Side-chain substitutions in a nanobody designed against a Pseudomonas DUF1398 protein

The target was a DUF1398 domain-containing protein from Pseudomonas: MNKSLPEYSYKDYLLANKDGLSRFDYFYMVRTSLGLHDDVAMTVVALFNPTLFVREGGYFVEENFTQDRYDQTVAQGIAPLEIPGWLNMIEITSLLGDIGYDEAAELGALIRDCWNTKLNRQFPDSGFEARLVLEDDLGEVWVTLCKQ

The starting binder was a 125-residue nanobody: QVQLVESGGGLVQAGGSLRLSCAASGRTFVLLAMGWFRQAPGKEREFVAAINGYGDSTYYADSVKGRFTISRDNAKNTVYLQMNSLKPEDTAVYYCAAKPENSYRYGRPERYRYWGQGTQVTVSS

Predicted complex (target, then binder):
């Protein structure tokens, strides 16, 4: 291994091992070598498979929700059905390191589709949707769950 | 359209304290993350502190940690920077800046969409 672990990419791994090993082989090697806590990996799983709940007719992502933040949006006069769109919002471009805009857009679309699938299965006819938001002039990619 | 107006700058002796305020208007304040940046003569603008829209996460440059405190009052649409134990090297024009909430790149000035005109802080030795 010619690079430190934080800089050691999957491409570096393939070159060192003559393209003979899988992406999951790389994941096992990096996780073991870094001592990466399982909670980090499980949090990434939750990003694609969030916990959804209902409040005041709105649908929320539990992993991004706190009561204090909800109370503050109410105090600022945001209508109850508009609150989820703000509290559920995450920025993909800043969440996973220095991911590029085009890569973030692809990842965001996948997350949006996963959220929609879960929402529609758990709460059919909710009137809500997962939405990909592209702020091209700022190079930012966002996903949220909001009223249609 | 967000307008930001800084106040509270001035001249202060080393070891003293100063509180900067930044009043925001034009958008729902809780939806804006707020930051303070500073620029000394002949130097690049540098990050000082930031606070998320909800006020529950704060970030500081290493040079000011333990001495400066950022806070916000969402009822008054105002962000504050309490500066204690001031040093001559803190002398700069301080700028208030705002960006949409839920971005995690608070120290990156290019992520801030709105900027105030600045307020001068001068710390005499």
């Amino acid at each position: 291994m010619n690079k430190s672990l934080p800089e050691y990419s999957y491409k570096d791994y393939l070159l060192a091992n003559k393209d003979g090993l899988s992406r999951f082989d790389y994941f096992y090697m990096v996780r073991t070598s870094l001592g990466l806590h399982d909670d980090v990996a499980m949090t990434v799983v939750a990003l694609f498979n969030p916990t959804l709940f209902v409040r005041e007719g709105g649908y929320f992502v539990e992993e991004n929700f706190t009561q204090d933040r909800y109370d503050q949006t109410v105090a600022q006069g945001i209508a109850p059905l508009e609150i989820p769109g703000w509290l559920n919002m995450i920025e993909i471009t800043s969440l996973l390191g220095d991911i590029g805009y085009d890569e973030a857009a692809e990842l965001g679309a996948l997350i949006r589709d996963c959220w929609n699938t879960k929402l529609n299965r758990q709460f059919p006819d909710s009137g809500f949707e997962a939405r990909l938001v592209l702020e091209d002039d700022l190079g930012e990619v966002w996903v949220t769950l909001c009223k249609q | 359209q967000v307008q930001l107006v800084e106040s509270g700058g001035g001249l202060v002796q080393a070891g003293g304290s100063l509180r900067l305020s930044c009043a925001a208007s034009g958008r729902t304040f809780v939806l804006l993350a707020m930051g303070w940046f500073r620029q000394a003569p002949g130097k690049e603008r540098e990050f000082v502190a930031a606070i998320n829209g909800y006020g529950d996460s704060t970030y500081y440059a290493d040079s000011v940690k333990g001495r400066f405190t950022i806070s916000r009052d969402n009822a008054k649409n105002t962000v504050y920077l309490q500066m204690n134990s001031l040093k001559p090297e803190d002398t700069a024009v301080y700028y208030c800046a705002a960006k949409p909430e839920n971005s995690y790149r608070y120290g990156r000035p290019e992520r801030y969409r709105y900027w105030g005109q600045g307020t001068q802080v001068t710390v005499s030795s």

The site ran from a helical region of the target, bearing Arg69, Gln72, Gln76, Trp86 and Leu87, across Met89 and Trp142 to the acidic Glu91, Glu135 and Glu140. The binder's CDR1 and CDR2 loops met the helical end, and CDR3 covered the rest. Residues are numbered sequentially along each chain, not by an antibody scheme. All structures and effects reported here were computed, and none was measured.

The first mutant changed binder Tyr54 to Phe in CDR2. The tyrosine lay against target Arg69 and Leu87, its backbone hydrogen-bonded to Gln72. The substitution was predicted to make the binder inferior to the starting design and was dropped. No reliable pose emerged, so the cost of removing the hydroxyl could not be traced to a contact.

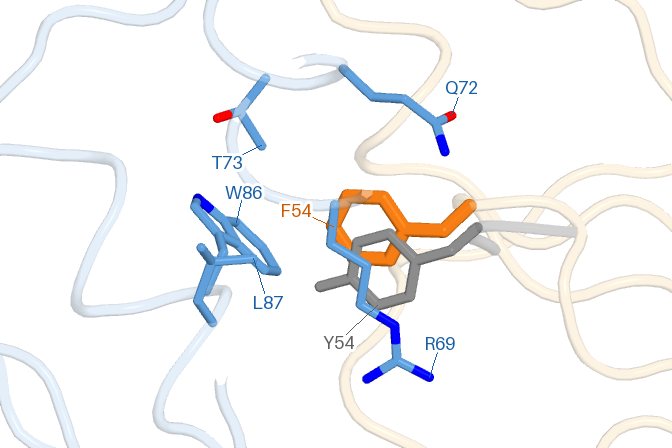
Tyr54 to Phe, with the old side chain gray, the new one orange, and target Arg69, Gln72, Thr73, Trp86 and Leu87 blue. Throughout, dashed lines are the polar contacts of just the one model drawn; the text goes by what most predictions agree on, which may be fewer bonds.

The next mutant changed Pro100 to Arg in CDR3, where the proline only grazed target Trp142. This was a gain for predicted binding, and the mutant became the best design so far. The arginine packed against Met89 and Trp142 and formed a salt bridge with Glu135, while binder Arg113 gained one with target Asp137. A long side chain with a positive tip probably suited this meeting of hydrophobic and acidic surfaces.

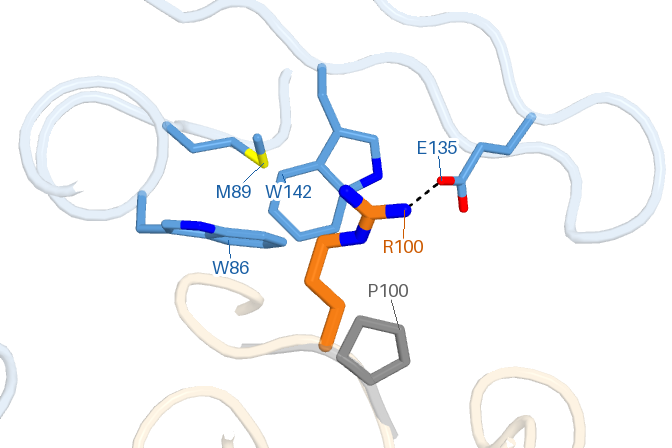
Pro100 to Arg, with target Trp86, Met89, Glu135 and Trp142.

Asp56 to Gly in CDR2 was then combined with Arg105 to His in CDR3. The aspartate paired with target Arg69 but sat near the like-charged Asp68, and the arginine touched Ser94 and hydrogen-bonded to the Gly97 backbone. Swapping in both gave a stronger predicted binder, which was carried forward. Gly56 made no lasting contact, and His105 hydrogen-bonded to Ser94. Contacts shifted elsewhere too: binder Thr28 and Val30 gained packing on target Trp86 and Gln72, while binder Arg100 lost Met89. The interface may have resettled, but neither substitution could be credited alone.

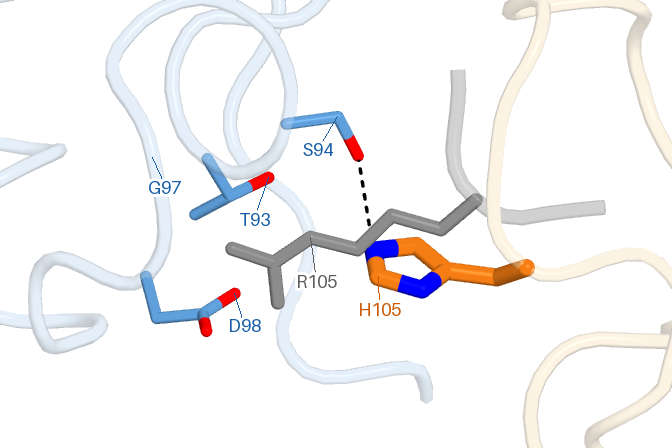
Arg105 to His, with target Thr93, Ser94, Gly97 and Asp98.

Tyr54 to Phe was tried again in this background, where the tyrosine packed on target Arg69 and retained its backbone bond to Gln72. Here the substitution favored binding in the model, and it joined Arg100, Gly56 and His105 in the best design so far. The phenylalanine kept that bond and packed against Arg69, Gln72, Thr73 and Leu87, and binder Arg100 regained Met89. Without its hydroxyl the ring may have seated more fully, although the earlier result suggested that this depended on the intervening substitutions.

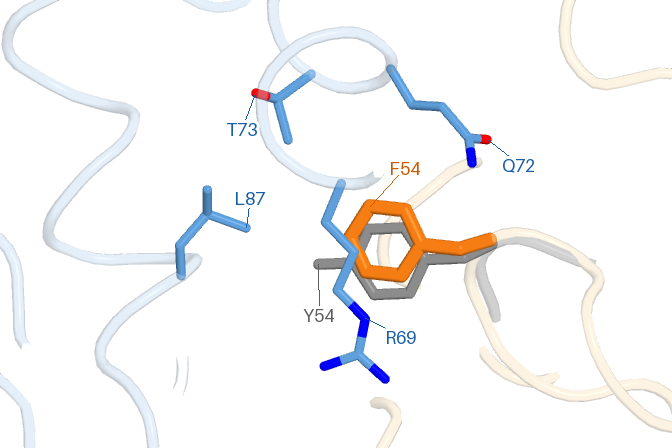
Tyr54 to Phe, with target Arg69, Gln72, Thr73 and Leu87.

Another mutant paired Gly56 to Glu with Glu101 to Phe in CDR3. The glycine had no persistent contact, and the glutamate merely brushed target Trp142. Predicted binding was on par with the best design so far, and the pair was not kept. Glu56 formed a salt bridge with Arg69 and Phe101 packed on Leu87, but binder Thr28 lost target Trp86. The gains and the loss may have offset each other.

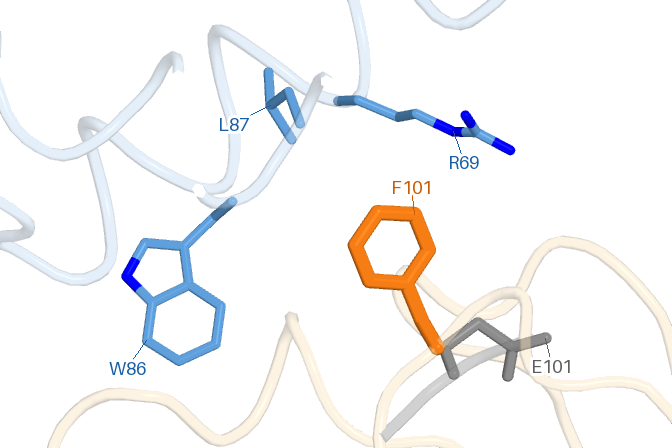
Glu101 to Phe, with target Arg69, Trp86 and Leu87.

Arg111 to Lys altered a CDR3 residue that formed salt bridges with target Glu91 and Glu140 and packed against the latter. In terms of predicted binding, the mutant matched the best design so far without replacing it. The lysine gave up those salt bridges and hydrogen-bonded to the Leu138 backbone. A positive charge near this acidic patch may have mattered more than the exact pairing.

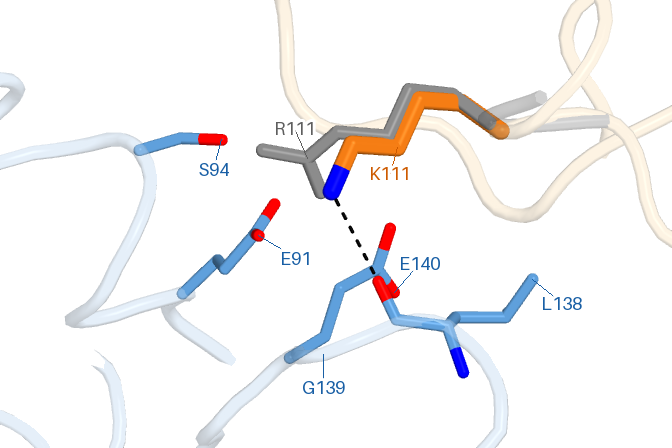
Arg111 to Lys, with target Glu91, Ser94, Leu138, Gly139 and Glu140.

Arg111 to Thr put a short, neutral residue in place of the same partner of Glu91 and Glu140. This was a large loss for predicted binding and was discarded. The model gave no dependable pose, but threonine presumably lacked the reach and charge to engage the glutamates.

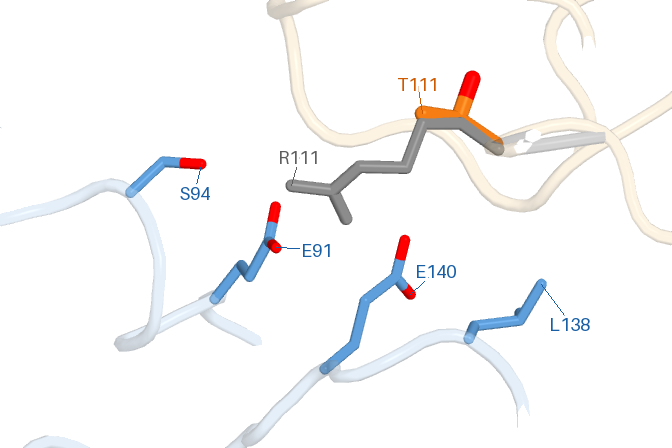
Arg111 to Thr, laid onto the earlier design's pose, with target Glu91, Ser94, Leu138 and Glu140.

Arg111 to Met offered those glutamates a long, uncharged side chain instead. Swapping in methionine left a far weaker predicted binder, again without a reliable pose, and arginine stayed. Since length alone did not suffice and lysine had been tolerated, positive charge was the likely requirement.

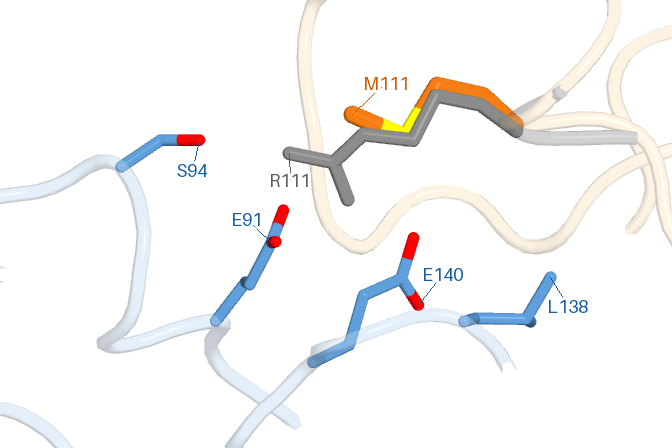
Arg111 to Met, laid onto the earlier design's pose, with target Glu91, Ser94, Leu138 and Glu140.

Glu101 to Phe was next combined with Arg111 to Lys, replacing a slight contact with target Trp142 and the arginine's pairing with Glu91 and Glu140. Together they had a neutral influence on modelled binding and were not adopted. Lys111 again bonded to the Leu138 backbone, while Phe101 only skimmed Arg69, Trp86, Leu87 and Trp142, and binder Thr28 again lost Trp86. The ring apparently added little to the lysine alone.

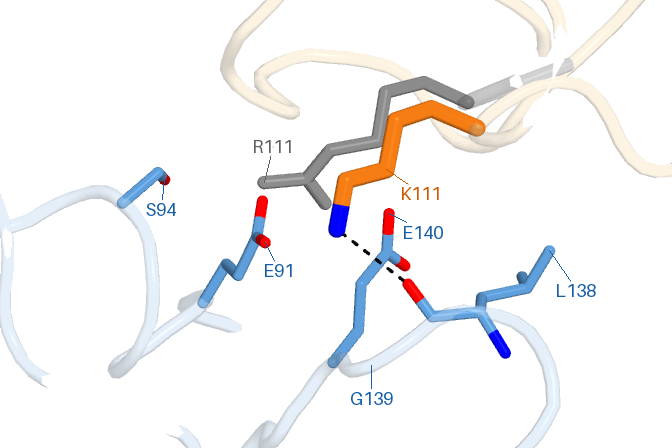
Arg111 to Lys, with target Glu91, Ser94, Leu138, Gly139 and Glu140.

Asn102 to Gln lengthened a CDR3 residue that hydrogen-bonded to target Glu91 and rested on Trp142. The mutant was predicted to bind more loosely than the best design so far and was set aside. The glutamine kept Trp142 but bonded to Asn64 instead of Glu91. The extra methylene probably carried the amide past its better partner.

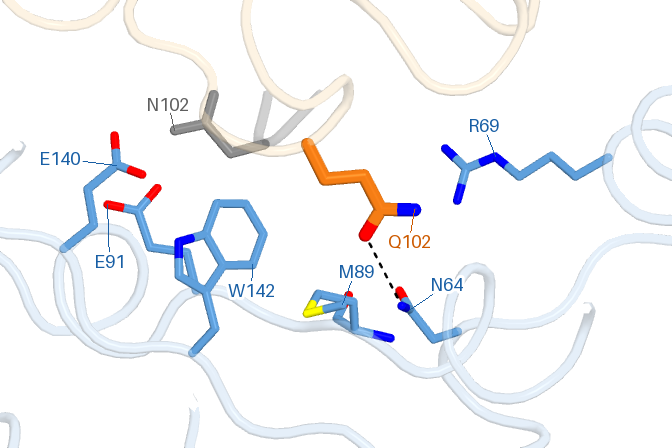
Asn102 to Gln, with target Asn64, Arg69, Met89, Glu91, Glu140 and Trp142.

In CDR1, Leu31 to Pro replaced a side chain packed against target Ile78 and Trp86. For predicted binding, this made the mutant far inferior to the best design so far, and leucine stayed. Proline retained only Trp86. Nearby, binder Val30 lost its packing on target Gln72 and Thr73, and binder Arg27 lost its bond to the target's Gly77 backbone. The compact, rigid ring probably both fell short of Ile78 and disturbed the loop.

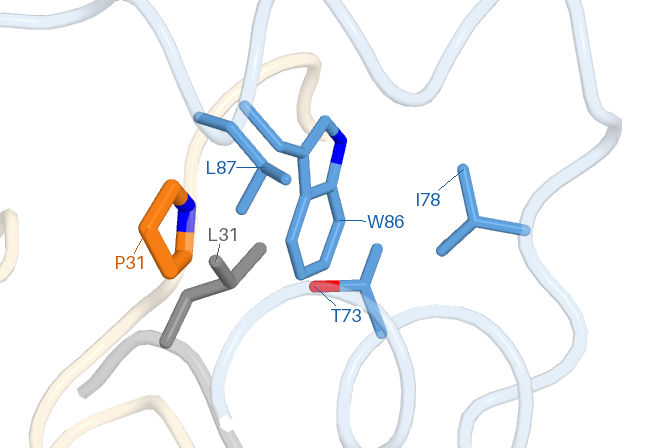
Leu31 to Pro, with target Thr73, Ile78, Trp86 and Leu87.

Asn102 to Gln was then paired with His105 to Arg. The asparagine engaged target Glu91 and Trp142, whereas the histidine by now made only slight contact with Ser94. The pair was a loss for predicted binding and was not retained. Gln102 kept only Trp142, and Arg105 grazed Thr93, Ser94 and Asp98. Binder Tyr104 lost Ser94, and binder Arg111 lost its salt bridge with Glu91. Glutamine had been unfavorable alone, and restoring the arginine evidently did not compensate.

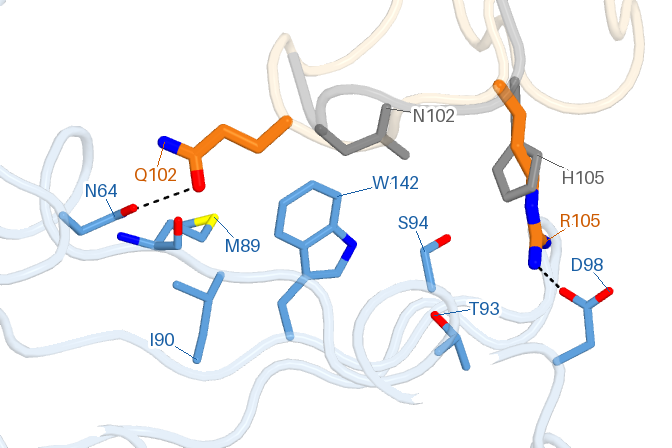
Asn102 to Gln and His105 to Arg, with target Asn64, Met89, Thr93, Ser94, Asp98 and Trp142.

Met34 to Ile in CDR1 was combined with Gly56 to Glu, neither original residue having a steady contact with the target. Swapping in both left an equally good predicted binder, and neither was kept. Ile34 also made no steady contact. Glu56 paired with target Arg69 but lay close to Asp68, so attraction and repulsion may have roughly cancelled.

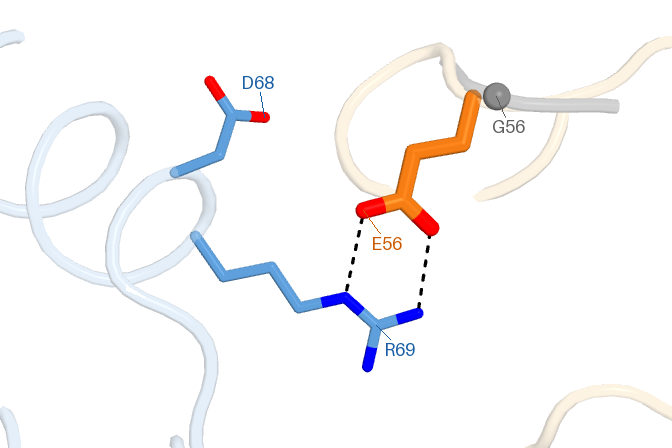
Gly56 to Glu, with target Asp68 and Arg69.

Leu31 to Trp enlarged the residue lying against target Ile78 and Trp86. This disfavored binding in the model and was dropped. The tryptophan packed on Arg69, Trp86 and Leu87 and hydrogen-bonded to Thr73, but it left Ile78. Binder Val30 and Phe54 both lost their packing on Thr73, suggesting that the bulky ring made its contacts at its neighbors' expense.

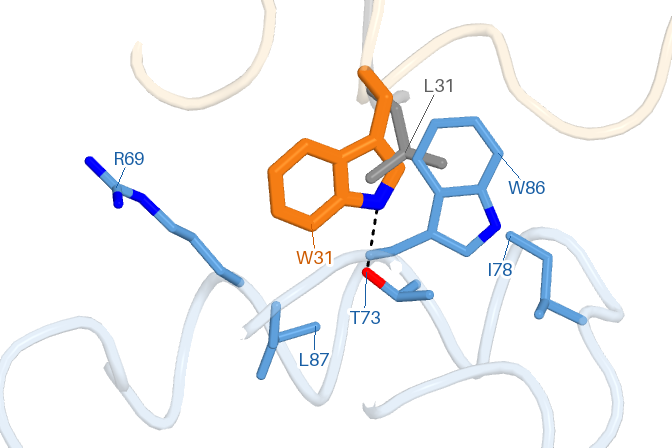
Leu31 to Trp, with target Arg69, Thr73, Ile78, Trp86 and Leu87.

Leu31 to Asn was combined with Asn102 to Arg, altering the contacts with target Ile78 and Trp86 and with Glu91 and Trp142. Predicted binding was far looser than for the best design so far, and the pair was discarded. Asn31 kept only Trp86. Arg102 left both former partners, bonded to Asn64 and the Leu87 backbone, and lay against the like-charged Arg69. Lost hydrophobic packing and charge repulsion could each have contributed, but their shares were not separable.

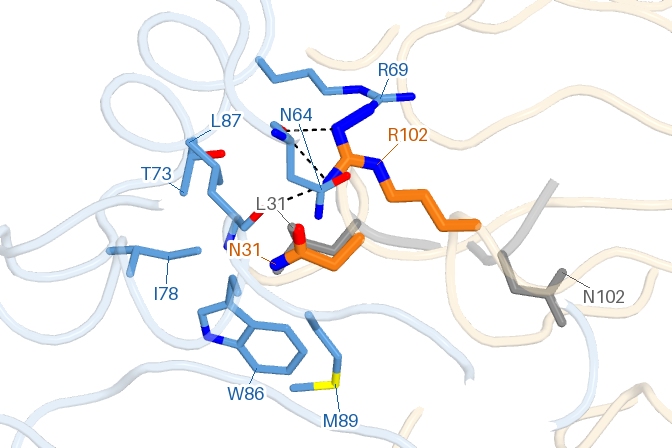
Leu31 to Asn and Asn102 to Arg, with target Asn64, Arg69, Ile78, Trp86, Leu87 and Met89.

Arg100 to Phe replaced the residue that packed on target Met89 and Trp142 and paired with Glu135. In terms of predicted binding, this made the mutant inferior to the best design so far, and arginine stayed. The ring packed against Trp86 and Trp142 but lost Met89 and the salt bridge, and binder Leu31 lost target Ile78. Aromatic packing apparently could not replace arginine's combination of reach and charge.

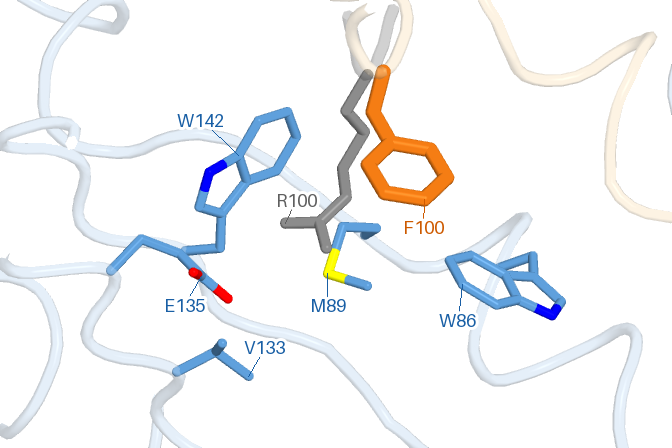
Arg100 to Phe, with target Trp86, Met89, Val133, Glu135 and Trp142.

The best design overall carried Tyr54 to Phe, Asp56 to Gly, Pro100 to Arg and Arg105 to His. It was predicted to bind far better than the starting nanobody, although its modelled interface was only moderately confident.

Its sequence was: QVQLVESGGGLVQAGGSLRLSCAASGRTFVLLAMGWFRQAPGKEREFVAAINGFGGSTYYADSVKGRFTISRDNAKNTVYLQMNSLKPEDTAVYYCAAKRENSYHYGRPERYRYWGQGTQVTVSS

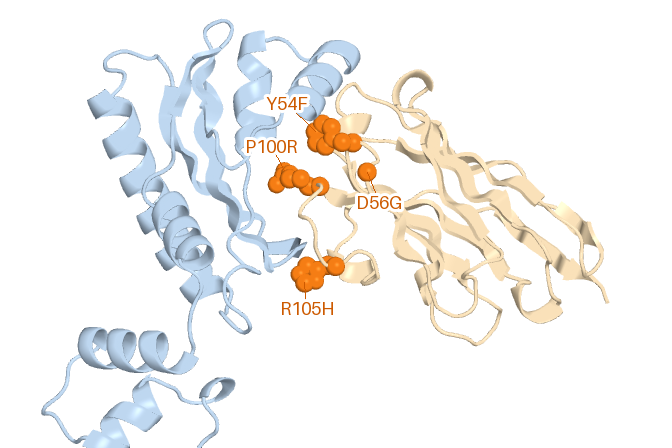
The final complex, with the target pale blue, the binder pale orange and the side chains that differ from the start as orange spheres.

Taken together, the predictions favored positive charge in CDR3 against the target's acidic surface. Binder position 100 was best served by arginine, lying across Met89 and Trp142 to reach Glu135. Position 111, near Glu91 and Glu140, accepted arginine or lysine but neither neutral residue tried. Binder Arg113 paired with Glu135 and Asp137, although it was never varied. At position 102, the short amide of asparagine was preferred, and longer residues lost the bond to Glu91.

At the helical end, the predictions favored hydrophobic side chains that fitted closely: leucine at binder position 31 against target Ile78 and Trp86, and phenylalanine at 54 against Arg69, Gln72, Thr73 and Leu87, the latter only once the other retained substitutions were present. Mutants adding an acid at 56 or a ring at 101 brought no net predicted gain. The changes to avoid were removing the charge at 100 or 111, lengthening residue 102, and placing a rigid, bulky or possibly polar residue at 31.